# Mutations in a minibinder designed against the Leptospiraceae DOC protein

The target was the putative death-on-curing protein DOC from Leptospiraceae.

Target sequence: MLDDIIFLSIEDVILIHKNQIEMYGGAANIRDYGLLESAINQPMTTFDGVSLHPSLFDKAAAYLYYLCKNHPFLDGNKRVALASSLVFLDINGYDILDPNEILYDFVIGVAEGKYKIEEIKNTLESLAKLNI

Starting minibinder sequence: SLTPEQIKKVLTTQMKIALKLLVRKARKQGKTEEEIIEIAEEAWPKFVREAAEFAKEYVEENIDELYEIWKEILKEPLQ

Folding the sequences together gives this model.
């Protein structure tokens, strides 16, 4: 039984967002705290006792998808969505390697509604490597 | 392009994120405070490599100061 997944708190995501604004600019303001909280709770959500996002990569995809979809910040929603997903995978044992730099355009497509959450999961998993 | 002060701020925030999550994971695993310090020391070279990908010259010129910041963050109670 593995209960050892380390989830991101709302405070973690706010700090990740702050970091993205420091690096690339923009407003640090939260636009809608309730939509932020909703997005951060998605990866751990169950329905009838079954995880809506069962694998680690399903959970990572949920961070990316729902932070983009919910648009909780004034600026940097795409950036924090990707960064949060990658930070989550890193602490849970996976580096994402993007040597062809595909993730930037991929995240734009996520924000535009081009991808189902399963497609996000598959993309992240295809780039993943165990930390060792 | 970022100034040295902006780079320091970016890297300091990245250290806080990394150490906060690392400590949370270690405590969930039942590690002692001494073990947590050891885990953080083992994580320092990985942080340096990643930081150098972002800001190689700054990291090379300021690595001792960055290490002091790393240790200071670790000393604060990470709730």
């Amino acid at each position: 039984m593995l209960d050892d997944i380390i989830f991101l708190s709302i405070e973690d995501v706010i700090l990740i967002h702050k970091n993205q604004i420091e690096m690339y600019g923009g407003a640090a303001n939260i636009r809608d705290y309730g939509l932020l909280e909703s997005a951060i709770n998605q990866p751990m959500t169950t329905f009838d006792g079954v995880s809506l996002h069962p694998s680690l990569f399903d959970k990572a995809a949920a961070y990316l998808y729902y932070l983009c979809k919910n648009h909780p910040f004034l600026d940097g929603n795409k950036r924090v969505a990707l960064a949060s997903s990658l930070v989550f995978l890193d602490i849970n044992g996976y580096d994402i390697l993007d040597p062809n730099e595909i993730l930037y355009d991929f995240v734009i497509g996520v924000a535009e509604g081009k991808y189902k959450i399963e497609e996000i999961k598959n993309t992240l998993e295809s780039l993943a490597k165990l930390n060792i | 392009s970022l100034t040295p002060e902006q780079i320091k701020k970016v890297l300091t925030t990245q250290m806080k994120i990394a150490l906060k999550l690392l400590v949370r994971k270690a405590r969930k695993q039942g590690k002692t405070e001494e073990e947590i310090i050891e885990i953080a020391e083992e994580a320092w070279p990985k942080f340096v490599r990643e930081a150098a990908e972002f800001a190689k010259e700054y990291v090379e010129e300021n690595i001792d100061e960055l290490y002091e910041i790393w240790k200071e963050i670790l000393k604060e109670p990470l709730q």

All structures and effects described here were computed, and none was measured experimentally.

## P77A

Replacing Pro77, in a loop near the binder's C-terminus, with alanine left predicted affinity essentially unchanged. Neither residue kept up any contact with the target, so the added backbone freedom probably mattered little to the interface. The starting design remained the running best.

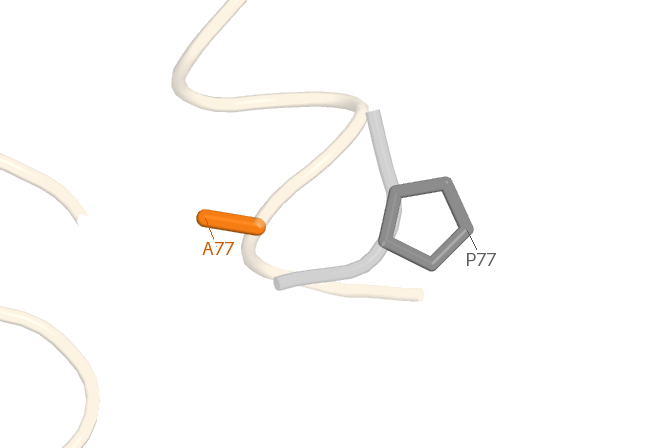
P77A, with the old side chain in gray and the new one in orange; target residues, blue in close-ups, are too distant to appear here. Here and below, any dashes link polar atoms that lie close in one sampled model; the description keeps to bonds found in a majority of the models.

## I39L

The I39L mutation in the binder's second helix was computed to be neutral and was not kept. It exchanged one hydrophobic side chain for another of the same size, at a position where neither engaged the target consistently.

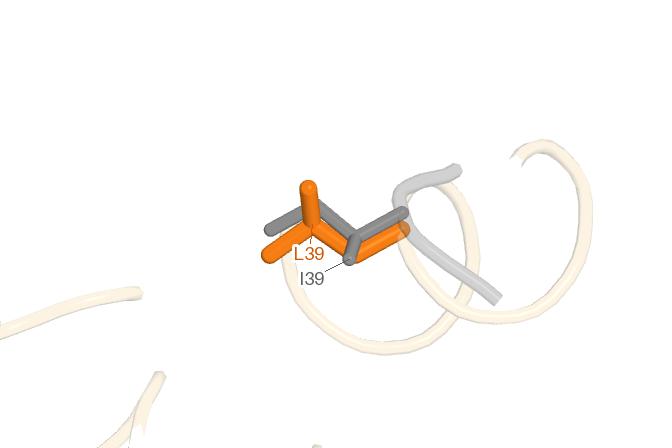
I39L, with no target residue near enough to be drawn.

## Q14V/L21H

Mutating two residues of the first helix, Q14V/L21H, produced a large predicted loss. In the running best, Gln14 lay against the target's Asn19 and hydrogen-bonded to it, while Leu21 rested on the target's Leu8 and Ile91. The variant could not be placed reliably on the target. Valine has no side-chain group for hydrogen bonding, and histidine brings polarity to a hydrophobic patch, so either mutation could have been responsible.

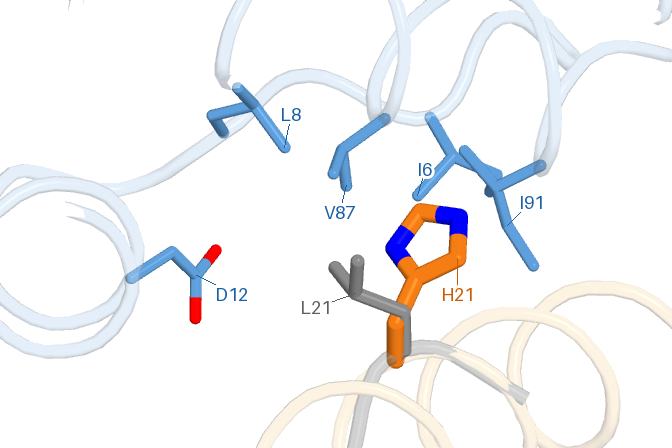
L21H, with the variant laid onto the earlier design's pose beside target residues Ile6, Leu8, Asp12, Val87 and Ile91.

## I17Q/K25A

The I17Q/K25A variant, also altered in the first helix, was predicted to bind far worse. Ile17 had made hydrophobic contact with the target's Leu15 and Ile16. Lys25 had lain against the target's Ile6 and Ile91 and hydrogen-bonded to the Ile91 backbone. With a polar glutamine and a short alanine in their places, no dependable binding mode emerged. Both mutations plausibly removed useful contacts, but their effects could not be separated.

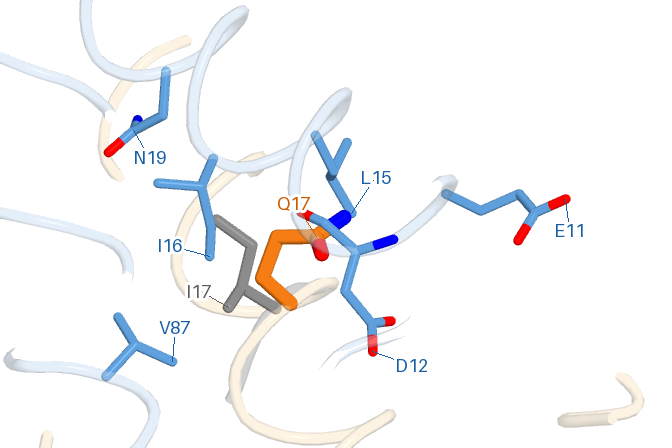
I17Q, superimposed on the earlier design's pose, with target residues Glu11, Asp12, Leu15, Ile16, Asn19 and Val87.

## L21Y

Predicted affinity decreased with the single first-helix mutation L21Y. The binder adopted a different pose, in which Tyr21 met the target's Arg79 and Tyr104 instead of the Leu8 and Ile91 contacted by leucine. The shift suggested that the original hydrophobic patch accommodated an aliphatic side chain more readily than a ring carrying a polar group, a reading also consistent with the variant containing L21H.

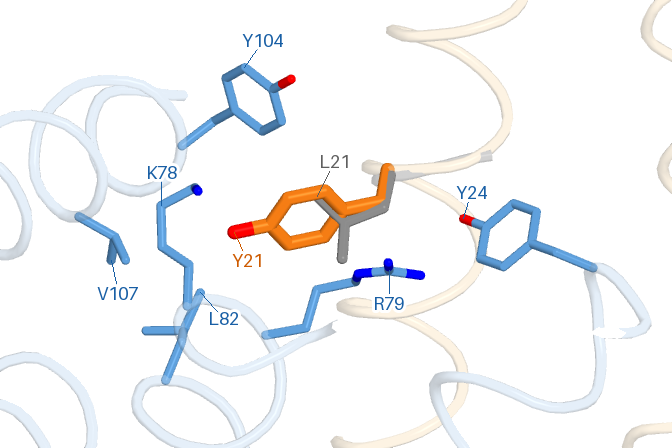
L21Y, with the old binder laid onto the new pose among target residues Tyr24, Lys78, Arg79, Leu82, Tyr104 and Val107.

## K25I

On its own, K25I in the first helix was computed to be strongly unfavorable. Isoleucine preserved the packing against the target's Ile6 and Ile91, but the hydrogen bond to the Ile91 backbone disappeared, as did that between the binder's Lys28 and the backbone of the target's Asp3. Lysine therefore appeared to serve a double role, with its methylene groups providing hydrophobic contact and its amino group fastening the helix to the target's main chain.

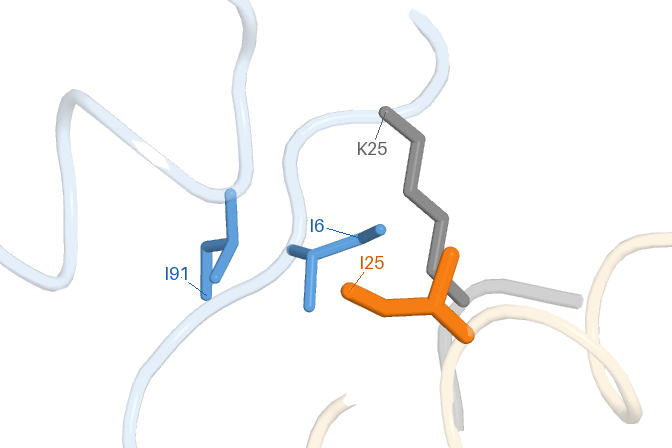
K25I beside target residues Ile6 and Ile91.

## V10I/K25I

Combining V10I with K25I in the first helix gave a large predicted loss against the running best, which was still the starting design. Like valine, Ile10 touched the target's Glu22 and Met23 and kept a backbone hydrogen bond with Asn19. Ile25 again lacked the bond to the target's Ile91, and Lys28 lost its bond to Asp3. In addition, the binder's Gln14 no longer hydrogen-bonded to Asn19, and Leu21 parted from the target's Leu8. Because K25I alone was already very costly, the contribution of V10I remained uncertain.

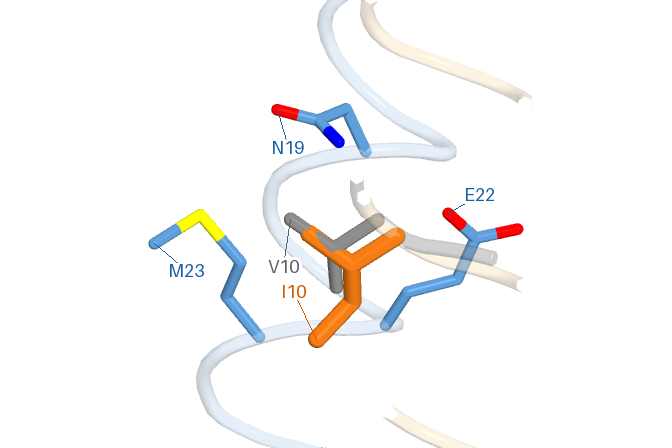
V10I beside target residues Asn19, Glu22 and Met23.

## I17W

Predicted affinity fell sharply when the first helix carried I17W. Isoleucine had fitted against Leu15 and Ile16 on a target helix, whereas the tryptophan variant had no well-defined position on the target. Both side chains are hydrophobic, so the likely difficulty was the size and shape of the indole ring between closely packed helices.

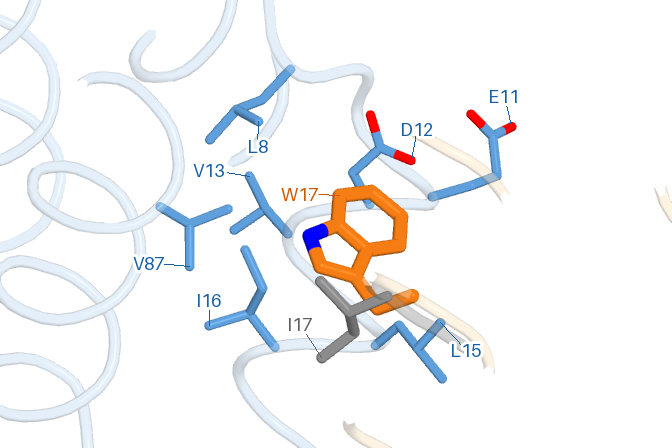
I17W, overlaid on the earlier design's pose, with target residues including Leu8, Asp12, Leu15, Ile16 and Val87.

## T13I/K25L

The first-helix pair T13I/K25L was computed to be highly unfavorable. Thr13 had contacted the target's Asn19 and hydrogen-bonded to Glu22, and Lys25 had bonded to the backbone of the target's Ile91. Neither new side chain could form such bonds, and the modelled complex was too uncertain to interpret. The result with K25I made position 25 a plausible cause, without excluding a cost from T13I.

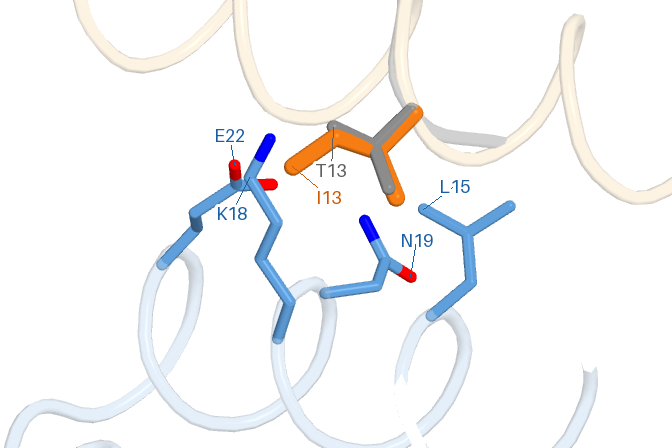
T13I, laid onto the earlier design's pose, with target residues Leu15, Lys18, Asn19 and Glu22.

## E50R

The charge reversal E50R in the second helix produced a large predicted gain. Glu50 had made no lasting contact with the target, whereas Arg50 formed salt bridges with the target's Asp90 and Asp95, the acidic pair already engaged by the binder's Lys46. The mutation probably helped both by removing a negative charge near these carboxylates and by supplying a long, positive side chain able to reach them. This variant became the running best.

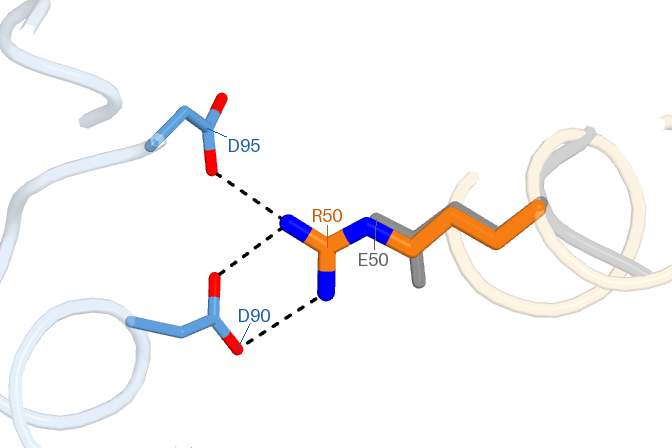
E50R beside target residues Asp90 and Asp95.

## L2F

Added to the E50R design, L2F in the binder's N-terminal loop made no appreciable difference to predicted affinity. Leucine had only grazed the target's Glu22 and Met23, while phenylalanine settled against Met23. Such a contact from the end of the chain apparently added little, and the mutation was not carried forward.

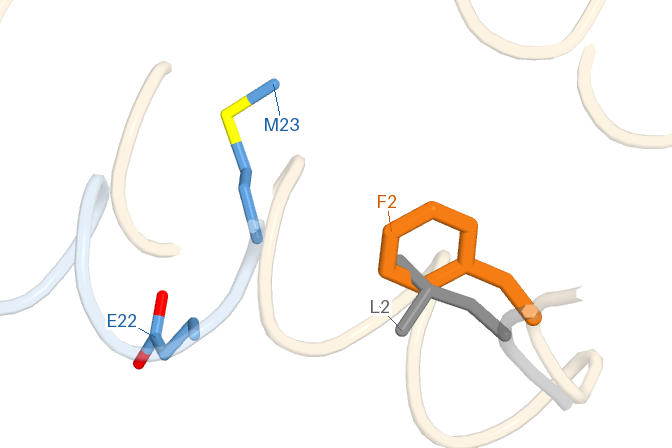
L2F beside target residues Glu22 and Met23.

## K9R

With K9R in its first helix, the binder was predicted to bind far worse. Lysine and arginine both lay against the target's Glu22, and both carry a positive charge. The contacts therefore offered no explanation for the size of the loss.

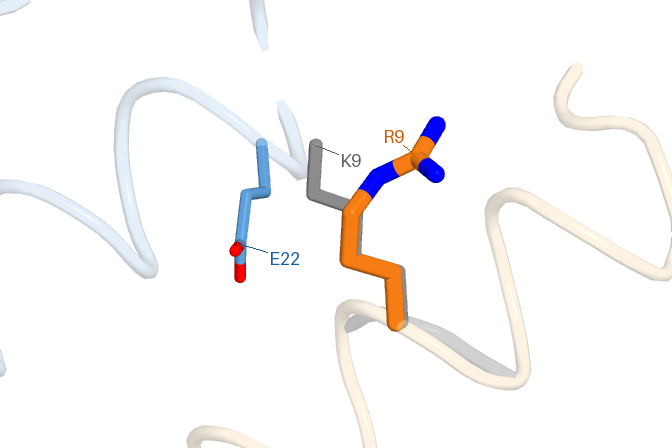
K9R beside target residue Glu22.

## K9N/K20T

Predicted affinity increased with the first-helix mutations K9N/K20T. Lys9 had rested on the target's Glu22 and Lys20 had formed a salt bridge with the target's Asp12, but their shorter replacements scarcely reached these partners. Meanwhile, the binder's Leu22 gained contact with the target's Ile91. A small resettling of the helix may have outweighed the lost salt bridge, although neither mutation could be credited individually. Both joined E50R in the new running best.

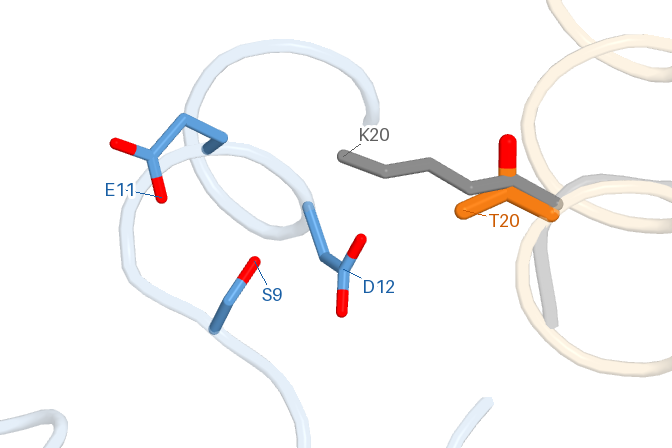
K20T beside target residues Ser9, Glu11 and Asp12.

## V10H

The V10H mutation in the first helix was computed to be unfavorable. Histidine retained the backbone hydrogen bond with the target's Asn19 and the contact with Met23, and it added packing and a further hydrogen bond to Asn19 while leaving Glu22. However, the binder's Gln14 lost its hold on Asn19, and Leu22 separated from the target's Ile91. Histidine seemed to compete with Gln14 for the same partner, so that its new interactions came at the expense of existing ones.

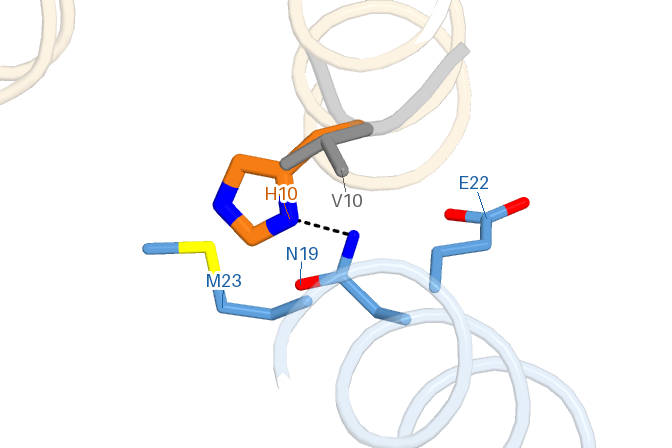
V10H beside target residues Asn19, Glu22 and Met23.

## L22M

The first-helix variant L22M was predicted to bind about as well as the running best, which was retained. Leucine had sat against the target's Ile91, whereas methionine only brushed it. That this contact could weaken without evident cost suggested that it was a minor one, and unlikely to explain fully the earlier gain from K9N/K20T.

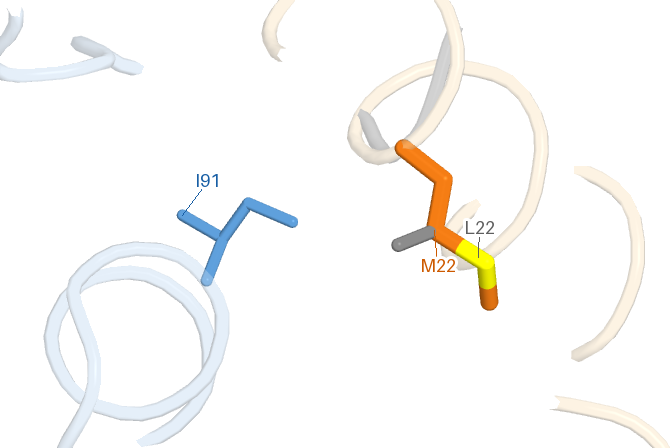
L22M beside target residue Ile91.

## K25M

A large predicted loss followed the K25M mutation in the first helix. Methionine, unbranched and flexible like lysine, maintained contact with the target's Ile6 and Ile91 but could not donate the hydrogen bond to the Ile91 backbone. The binder's Leu22 also lost contact with Ile91. Taken together with K25I, this pointed to the missing amino group, more than side-chain shape, as the probable cause.

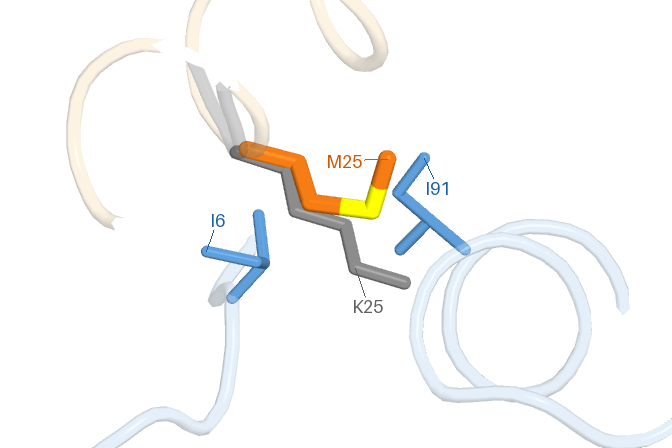
K25M beside target residues Ile6 and Ile91.

## V10L

Lengthening a first-helix side chain through V10L decreased predicted affinity. Leucine reproduced valine's contacts with the target's Asn19, Glu22 and Met23, yet Lys46 in the binder's second helix lost its salt bridges to the target's Asp90 and Asp95. As with histidine and possibly isoleucine, extra bulk at position 10 may have shifted the binder enough to disturb interactions elsewhere. The mutation was not kept.

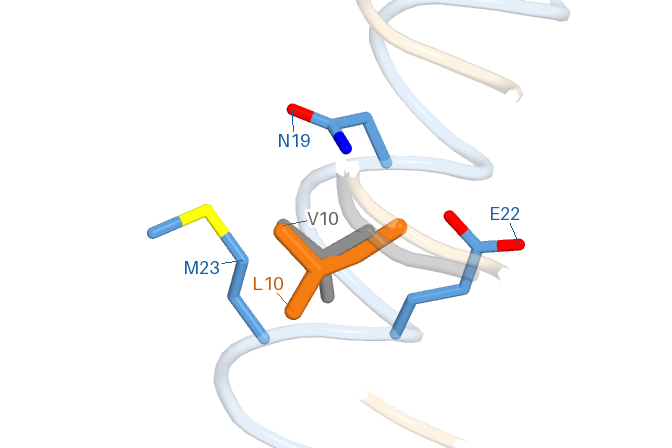
V10L beside target residues Asn19, Glu22 and Met23.

## K9N/K20T/E50R and the preferences of the target

The best design overall carried K9N/K20T/E50R. It was predicted to bind far better than the starting design, and its interface was modelled with confidence.

Final sequence: SLTPEQIKNVLTTQMKIALTLLVRKARKQGKTEEEIIEIAEEAWPKFVRRAAEFAKEYVEENIDELYEIWKEILKEPLQ

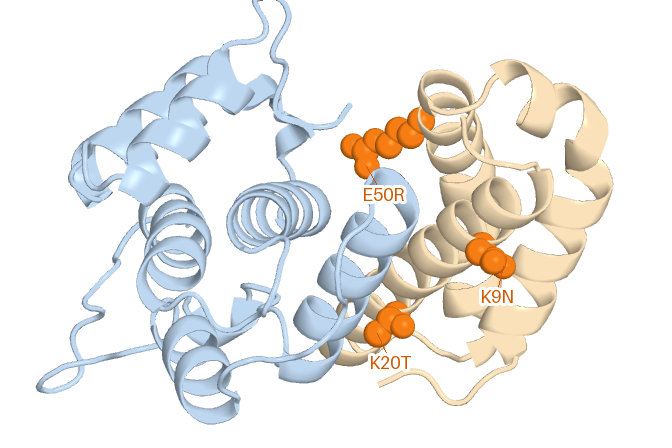
The whole final complex, with the target in pale blue, the binder in pale orange and the side chains changed by K9N/K20T/E50R as orange spheres.

The predictions favored a first helix that presented moderately sized aliphatic side chains to the target's hydrophobic patches: Val10 at Met23, Ile17 at Leu15 and Ile16, and Leu21 at Leu8 and Ile91. Among these, the binder's polar Thr13 and Gln14 hydrogen-bonded to the target's Glu22 and Asn19, respectively, although neither was mutated alone.

Further along that helix, long basic side chains combined packing on the target's Ile6 with hydrogen bonds to its backbone: Arg24 to Phe7, Lys25 to Ile91, and Lys28 to Asp3 and Ile5. Arg24 also paired with the target's Asp12. Of these binder residues, only Lys25 was varied, and every variant lacking it was predicted to bind far worse. On the second helix, Phe54 contacted the target's Met23, and the predictions favored positive charge facing the target's Asp90 and Asp95, supplied by Lys46 and Arg50.

Shorter, neutral polar residues were favored as a pair at binder positions 9 and 20, while the mutations at positions 2, 22, 39 and 77 made little difference. The predictions argued against arginine at position 9, larger side chains at position 10, bulky or polar replacements at positions 17 and 21, a purely hydrophobic residue at position 25, and glutamate at position 50.